# Designing a minibinder against a hydrophobic patch and exposed loops on a lettuce kinase

A surface made of greasy side chains and exposed backbone poses two chemical problems at once. A binder has to shield the nonpolar groups from water while supplying hydrogen bonds to any peptide groups it covers. This site, on a non-specific serine/threonine protein kinase from Lactuca (possibly a single domain of it), combined a short helix bearing leucines and a phenylalanine with a short strand and long loops. Every structure and every conclusion about binding here came from computational prediction rather than measurement.

Target sequence: MEMDMTPHENRDKSVGPIPSELGKLKSLTDFKVNNNQISGSIPPEFGNLTQLQRLDMSSNHLIGEIPKEFGKMKRVLYLSLAANQLSDGIPLKLGFCELLEVLDISKNRLNGSIPGSIGQ

Starting binder, 68 residues: MRRRRLKPRKNIRIDEDTAERVREEAEALGYAPGEAFDYEYDEEEGVRVTLEIDERGNVYLRRYVYED

Co-folded model of the target and the binder:
């Protein structure tokens, strides 16, 4: 099952937060909401989408950290969170995405995941 | 009895925009560019994952698994 909500040529952009209930759609293989005005944090429940192959939430107004639960997405090949306002460290659990070929987390507020700085 | 060794399995190159911030943080903590970056081991998956900076300054998220 594919979900593509990208605006194409003069279509209205989506706004508001990503509903956590979308993490229940276990058959999703593609989730694309890039180039919208989506806000709020990334639902950790998306880690439950274990059939997901492509995730693109780039170019939105997302905030907060990248959920460590994304490490459960064992089939993901393409993951883009670029051009948002995501913060804190790169979660090392992303390395558990054993099929991941493309990771784009550029143009955010991310830093290294150095343990001594967590919770200061 | 433990006879297994960790070997590299997959490397994900971090984008240059994020890598620049990672390198700056590593330098502030006393790691020079091109030197080994400290590793974190997570036993949850039977896998070690590290954030590493190579000798050319490239930043990788590297996955190591136990050898058979």
């Amino acid at each position: 099952m594919e979900m593509d909500m990208t605006p194409h040529e003069n279509r209205d952009k989506s706004v508001g937060p990503i509903p956590s209930e979308l993490g229940k759609l276990k058959s999703l293989t593609d989730f694309k909401v890039n180039n919208n005005q989506i806000s709020g944090s990334i639902p950790p429940e998306f880690g439950n989408l274990t059939q997901l192959q492509r995730l693109d939430m780039s170019s939105n107004h997302l905030i907060g950290e990248i959920p460590k639960e994304f490490g459960k997405m064992k089939r993901v090949l393409y993951l883009s969170l670029a051009a948002n306002q995501l913060s804190d460290g790169i979660p090392l659990k992303l390395g558990f995405c054993e099929l991941l070929e493309v990771l784009d987390i550029s143009k955010n507020r991310l830093n290294g995941s150095i343990p001594g700085s967590i919770g200061q | 009895m433990r006879r297994r060794r960790l070997k590299p399995r997959k490397n994900i190159r971090i984008d240059e925009d994020t890598a620049e911030r990672v390198r700056e943080e590593a330098e502030a903590l006393g790691y020079a560019p091109g030197e080994a970056f400290d590793y974190e081991y997570d036993e949850e998956e039977g896998v070690r994952v590290t954030l590493e900076i190579d000798e050319r300054g490239n930043v990788y998220l590297r996955r190591y698994v136990y050898e058979d």

In the starting model, the binder's second, third and fourth strands faced the target helix from L92 to F96. Its first strand lay against target E98 to L103, and its helix followed the target loop from S106 to G112. A script chose the mutations, and each mutant was made from the running best.

## The binder's sheet and the target's nonpolar side chains

The first mutant combined E45G, in a loop, with V49I, on the third strand. Binder E45 had formed a salt bridge with target K74, and V49 had rested against target L92, G95 and F96. Carrying these mutations, the design was predicted to be a far weaker binder than the start. It could not be placed reliably on the target. Crowding at position 49, the lost charge or a floppier loop could each have contributed.

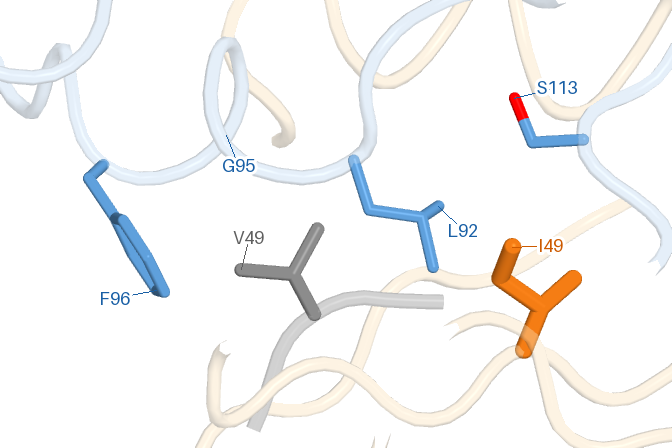
V49I overlaid on the earlier pose, with the old side chain gray, the new one orange and target L92, G95, F96 and S113 blue. Here and below, any dashes link polar atoms that lie close in one sampled model; the text follows the consensus of the predictions, so the two can differ.

T50S and L61R altered the third and fourth strands. Binder T50 had only grazed target L92, whereas L61 had sat against target L92, L94 and G95. Against the target, this variant was predicted to perform far worse than the running best. No dependable pose emerged, plausibly because arginine brought a charge into a nonpolar contact.

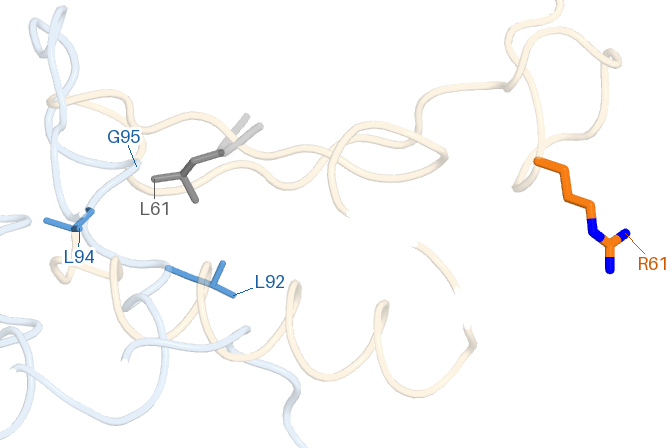
L61R overlaid on the earlier pose beside target L92, L94 and G95.

E25A, E44D and V49F came together. Binder E25, on the helix, had hydrogen-bonded to the backbone of target G112, loop residue E44 had no steady partner, and V49 had faced the target helix. The variant's modelled grip was looser than before, and its placement was uncertain. Either the missing hydrogen bond or an oversized ring at position 49 could explain this.

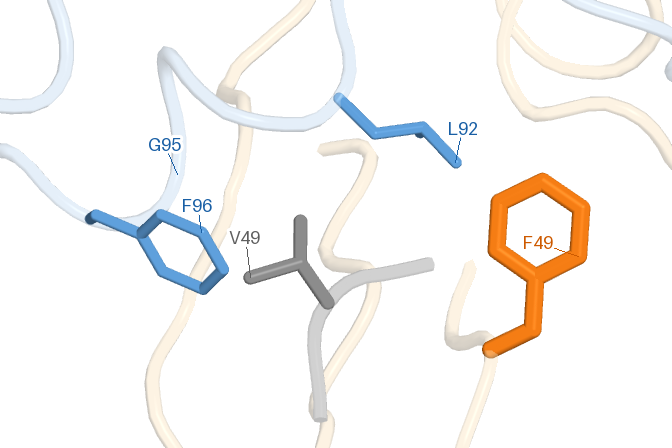
V49F overlaid on the earlier pose beside target L92, G95 and F96.

F37L and V47T changed the second and third strands, where binder F37 had touched target I114 and V47 had touched target F96. Carrying both, the design was predicted to be a stronger binder, and it became the running best. L37 kept the contact with target I114, while T47 only brushed target F96. Binder I12 gained contacts with target G95 and V102, although R63 lost its salt bridge to target E98. The smaller leucine may have let the binder settle differently, but neither mutation was tested alone.

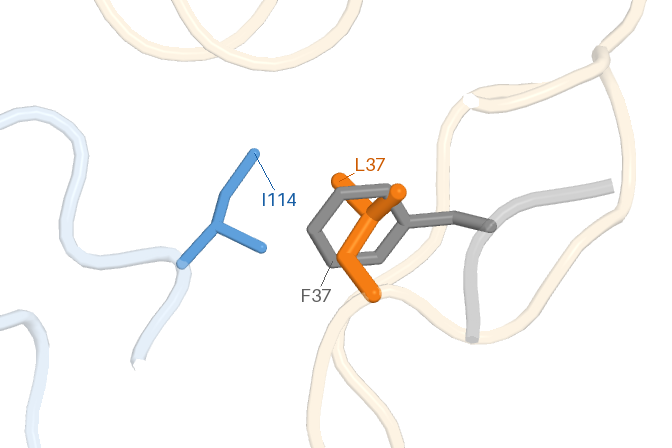
F37L beside target I114, with the old binder overlaid on the new pose.

## The flanks around target I114 and L100

L29H was paired with T50S. Binder L29, on the helix, had leaned on target I114, while T50 now had no steady contact. Against the target, the variant was predicted to perform on par with the running best, and it was not kept. H29 let go of the target and S50 grazed target L92, so the leucine contact seemed dispensable at this stage. The tolerance of T50S also pointed to L61R as the likelier cause of the earlier loss.

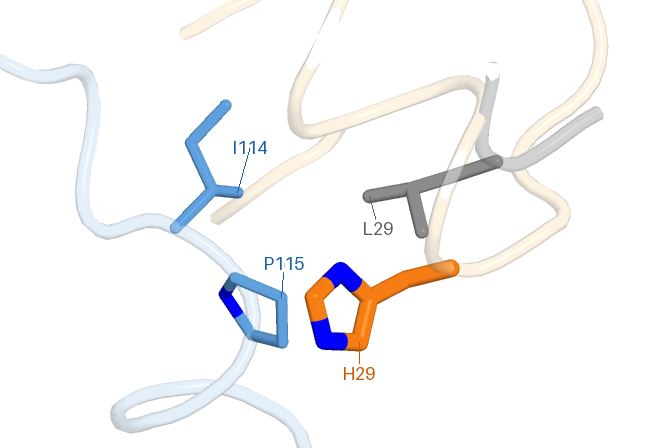
L29H beside target I114 and P115.

K10I, D17A and R63D replaced three charged residues. Binder K10 had lain along target E98 to L100, bonding to the L100 backbone. D17 had bonded to the backbone of target K107, and R63 had touched target F96 and E98. The variant's predicted grip was far looser than before, with no trustworthy pose. Repulsion between the new aspartate and target E98 was one plausible cause, alongside the lost hydrogen bonds.

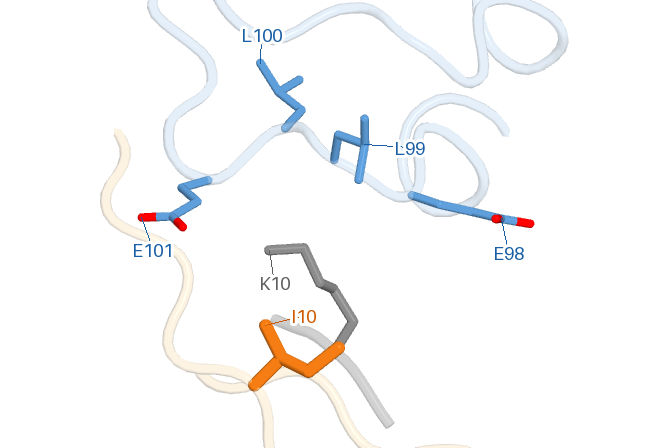
K10I overlaid on the earlier pose beside target E98 to E101.

N11S and Y39E lay on the first and second strands. Binder N11 had skimmed target L100 and E101, and Y39 had rested on target I118. Carrying this pair, the design was expected to be a stronger binder, and it became the running best. S11 had no steady contact, and E39 only just reached target L92. Elsewhere, binder K10 and R21 gained hydrogen bonds to the backbone of target E98 and N108 respectively, and R63 recovered its salt bridge. The benefit may therefore have been indirect.

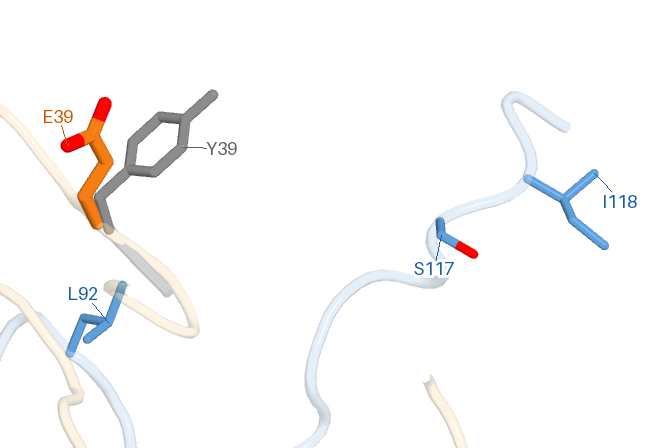
Y39E beside target L92, S117 and I118.

## The binder's helix and the long target loop

D15L, V22T and T47F were introduced together. Binder D15 had bonded to the backbone of target S106 while sitting near the like charge of target D104. V22 had touched target N111, and T47 had brushed target F96. Against the target, the variant was computed to perform far worse than the running best. L15 met target V102 and D104 and formed a backbone hydrogen bond with target L103, T22 grazed target G112 and I114, and F47 pressed on target F96. These contacts looked reasonable, but perhaps could not replace the bond to target S106.

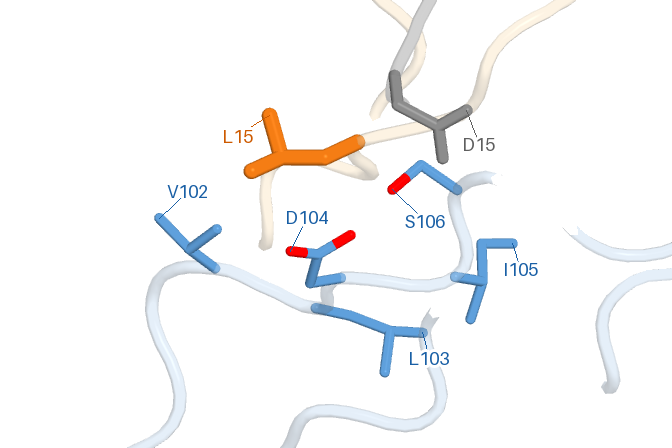
D15L beside target V102 to S106.

Another mutant carried E25D, E39K and R63L. Binder E25 had hydrogen-bonded to the backbone of target G112, S113 and I114, E39 had skimmed target L92, and R63 had paired with target E98. The variant's computed grip was far looser than before, and it found no reliable position. Aspartate may have been too short to reach the loop, though the removed arginine and the reversed charge were also candidates.

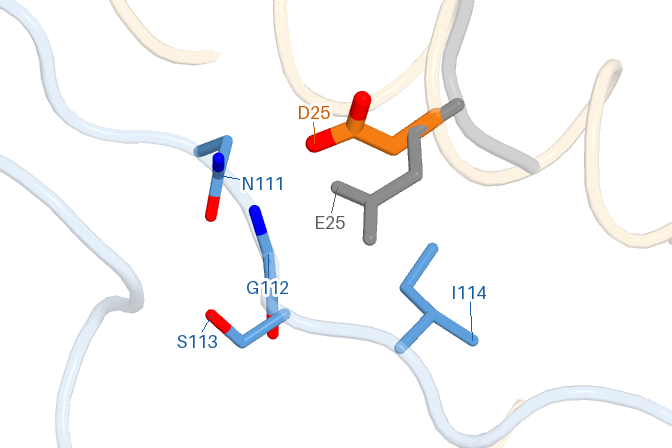
E25D overlaid on the earlier pose beside target N111 to I114.

Y31F, in the loop after the helix, came with G46D and E52L on the third strand. Binder Y31 had touched target I114 and bonded to the backbone of target P115, while the other two had no steady partners. Carrying all three, the design was predicted to be a stronger binder, and it became the running best. F31 stayed on target I114 without the hydrogen bond, and D46 and L52 remained off the interface. Binder D15 picked up target I105, and R63 picked up target F96. A purely nonpolar ring may have suited the isoleucine, but effects on the binder's own fold were also possible.

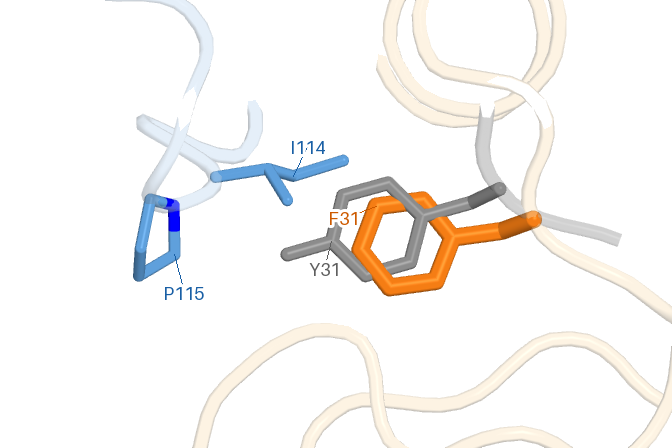
Y31F beside target I114 and P115.

L29H returned, this time with E45R. Binder L29 now lay against target I114, G116 and S117, and E45 had no steady contact. Against the target, the variant was predicted to perform worse than the running best. H29 only brushed target I114 and S117, while R45 formed a salt bridge with target E98 but sat against the like charge of target K74. The leucine may have mattered more in this pose than earlier, or the repulsion may have added to its loss.

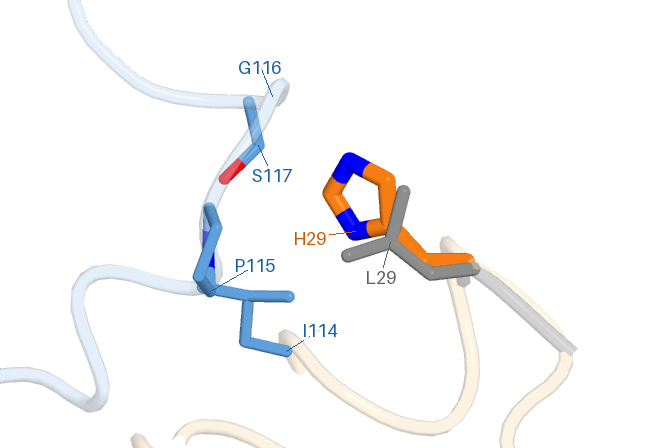
L29H beside target I114 to S117.

## Around target F96

R48L and N58D changed the third and fourth strands. Binder R48 had made glancing contact with target F96, and N58 had no steady partner. The variant's predicted grip was no tighter or looser than before, and it was not kept. L48 still only grazed target F96 and D58 stayed clear, suggesting that neither position bore much of the interface.

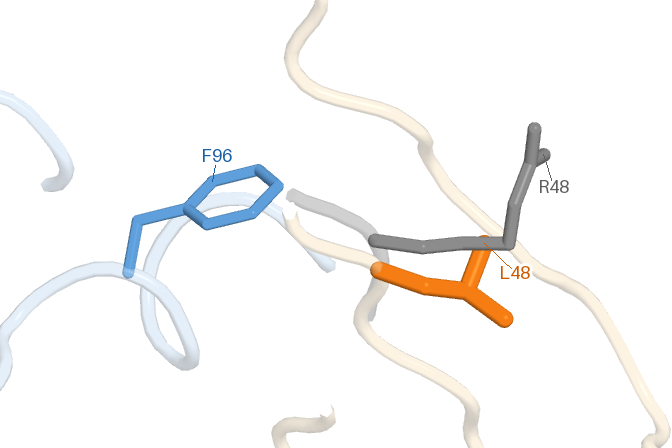
R48L beside target F96.

D17P accompanied V49Y. Binder D17, early in the helix, had touched target S106 and bonded to the backbone of target K107, while V49 had sat on target G95 and F96. Carrying these mutations, the design was expected to be a far weaker binder than the running best. P17 lost the hydrogen bond, and Y49 lay against target L92, K93 and F96. Binder D42 gained a salt bridge with target K93, but T18 came away from target I90 and L110. As with isoleucine and phenylalanine, extra bulk at position 49 may have disturbed the fit.

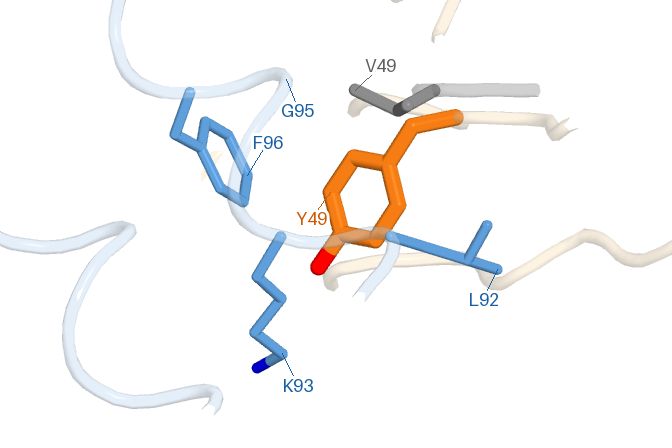
V49Y beside target L92, K93, G95 and F96.

Y41M and T47F replaced two sheet residues that had each lightly touched target F96. Against the target, the variant was modelled as performing far worse than the running best. M41 remained marginal and F47 made fuller contact with target F96, but binder R63 lost that residue and K10 lost its packing against target L100. Both mutants containing T47F had now fared badly, hinting that a large ring there cost more than it added.

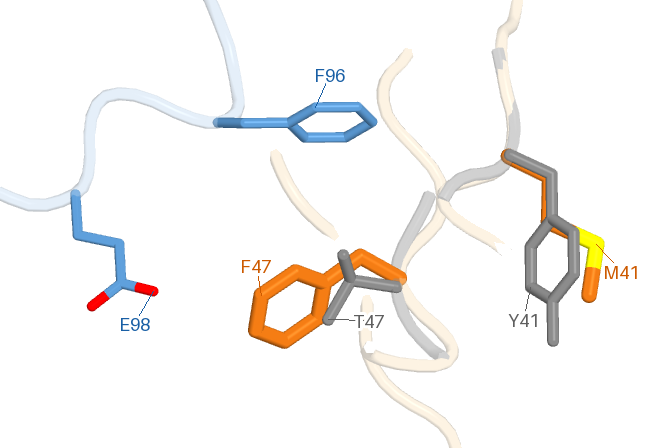
T47F and Y41M beside target F96 and E98.

## The target loops on either side of the helix

V22S and L29Y both lay on the binder's helix. V22 had lightly touched target I90, N111, G112 and I114, and L29 had covered target I114, G116 and S117. The variant's modelled grip was far looser than before. S22 bonded to the backbone of target G112 and Y29 reached target I114 and I118, yet binder K10 and D15 lost packing elsewhere. A polar residue at a sheltered position, or the larger ring, may have shifted the binder.

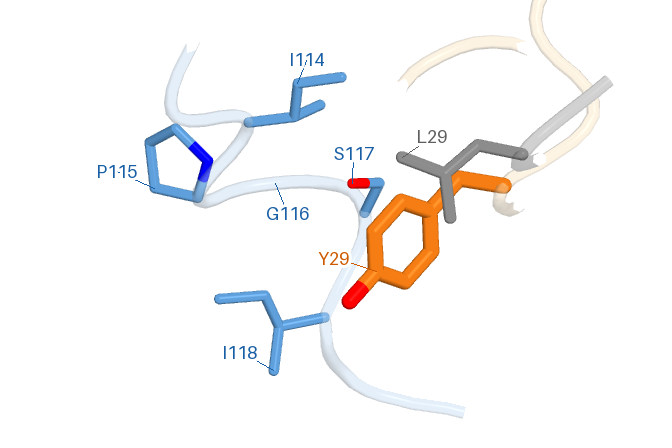
L29Y beside target I114 to I118.

K10S and I12V shortened two side chains on the first strand. Binder K10 had bonded to the backbone of target E98 and L100, and I12 had rested on target L100 and L103. Carrying both, the design was predicted to bind no differently from the running best, which stayed in place. S10 had no steady contact, while V12 kept both target leucines. The lysine's hydrogen bonds apparently contributed little, perhaps because water could replace them.

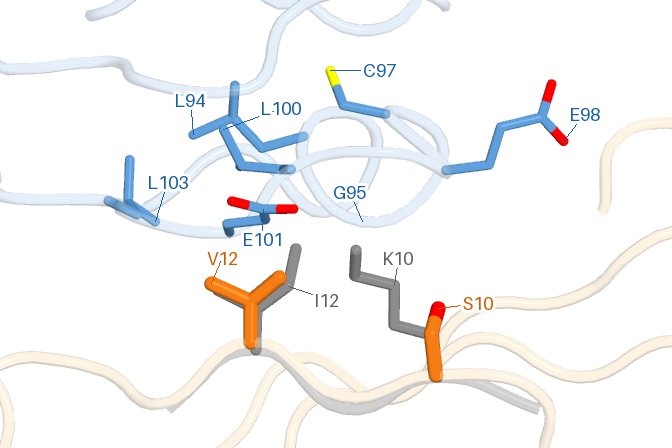
I12V and K10S beside target E98, L100 and L103.

E45R and R48L reappeared with Y66F, on the fourth strand. Of the old residues, only binder R48 had even brushed the target, at F96. Against the target, the variant was predicted to perform on par with the running best, and it was not kept. R45 sat near target K74, L48 skimmed target F96, and F66 made no steady contact. The nearby like charge seemed tolerable, which made L29H the likelier liability in its earlier pairing with E45R.

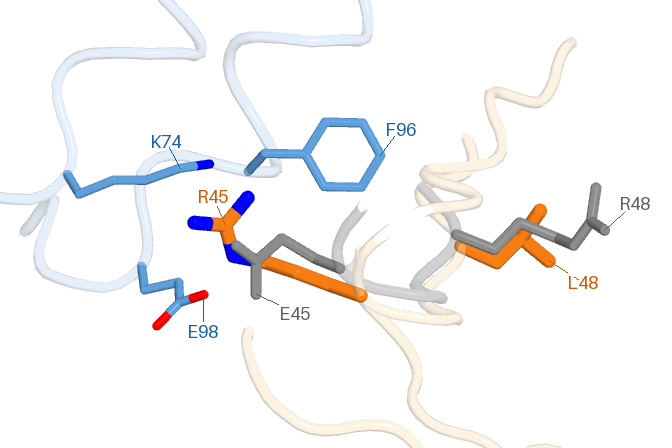
E45R and R48L beside target K74, F96 and E98.

T18V, R21F and F31M changed the helix and the loop after it. Binder T18 had touched target I90 and L110, R21 had bonded to the backbone of target N108 and L110, and F31 had lain on target I114. The variant's predicted grip was far looser than before. V18 met target I90 and I105, F21 only grazed target L110 to G112, and M31 had no steady contact. Losing the arginine's hydrogen bonds, the ring's packing or both probably accounted for the drop.

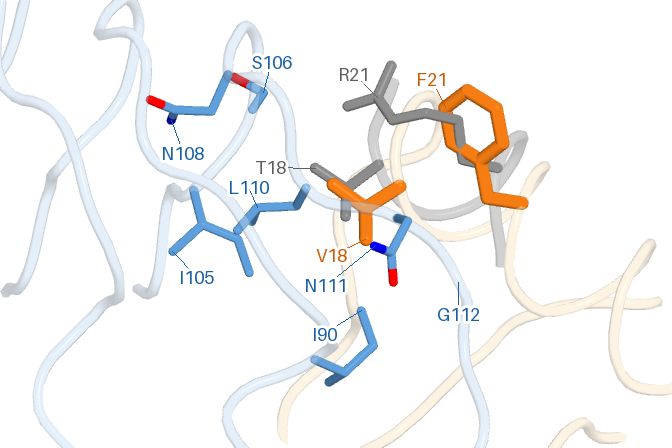
T18V and R21F beside target I90, I105, N108 and L110.

## What the target wants from a binder

The best design overall was the one completed by Y31F, G46D and E52L, which also carried F37L, V47T, N11S and Y39E. It was predicted to bind far better than the start, and its interface was modelled with confidence.

Final binder: MRRRRLKPRKSIRIDEDTAERVREEAEALGFAPGEALDEEYDEEEDTRVTLLIDERGNVYLRRYVYED

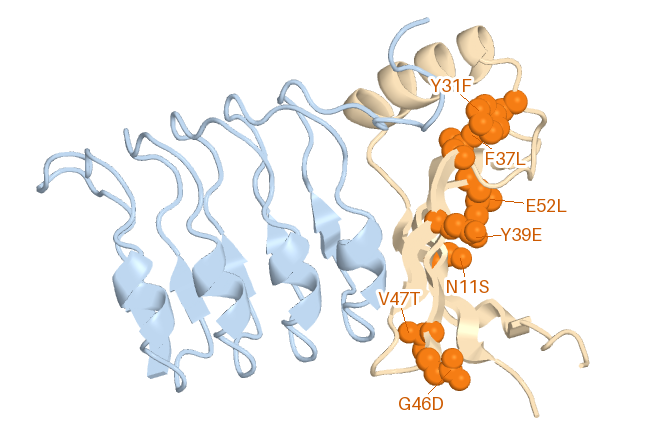
The final complex, with the target pale blue, the binder pale orange and the side chains that differ from the start shown as orange spheres.

Because every mutant carried several mutations, preferences at single positions remained inferences. The predictions favored compact nonpolar side chains against the target helix, namely valine at binder position 49 and leucine at 61, with arginine at 63 beside target F96 and E98. Around target I114, they favored leucines at binder positions 29 and 37 and phenylalanine at 31. Either isoleucine or valine at binder position 12 served against target L100 and L103.

Along the target loop from S106 to I114, the predictions favored polar side chains able to reach exposed backbone: binder D15, D17, R21 and E25. Every mutant that replaced one of these fared worse, whereas binder positions 10, 45, 48, 50, 58 and 66 each tolerated at least one substitution. The predictions argued against extra bulk at binder positions 47 and 49, a charge at 61, a polar residue at 22, the loss of arginine at 63, and trading the hydrogen bonds along that loop for nonpolar contact.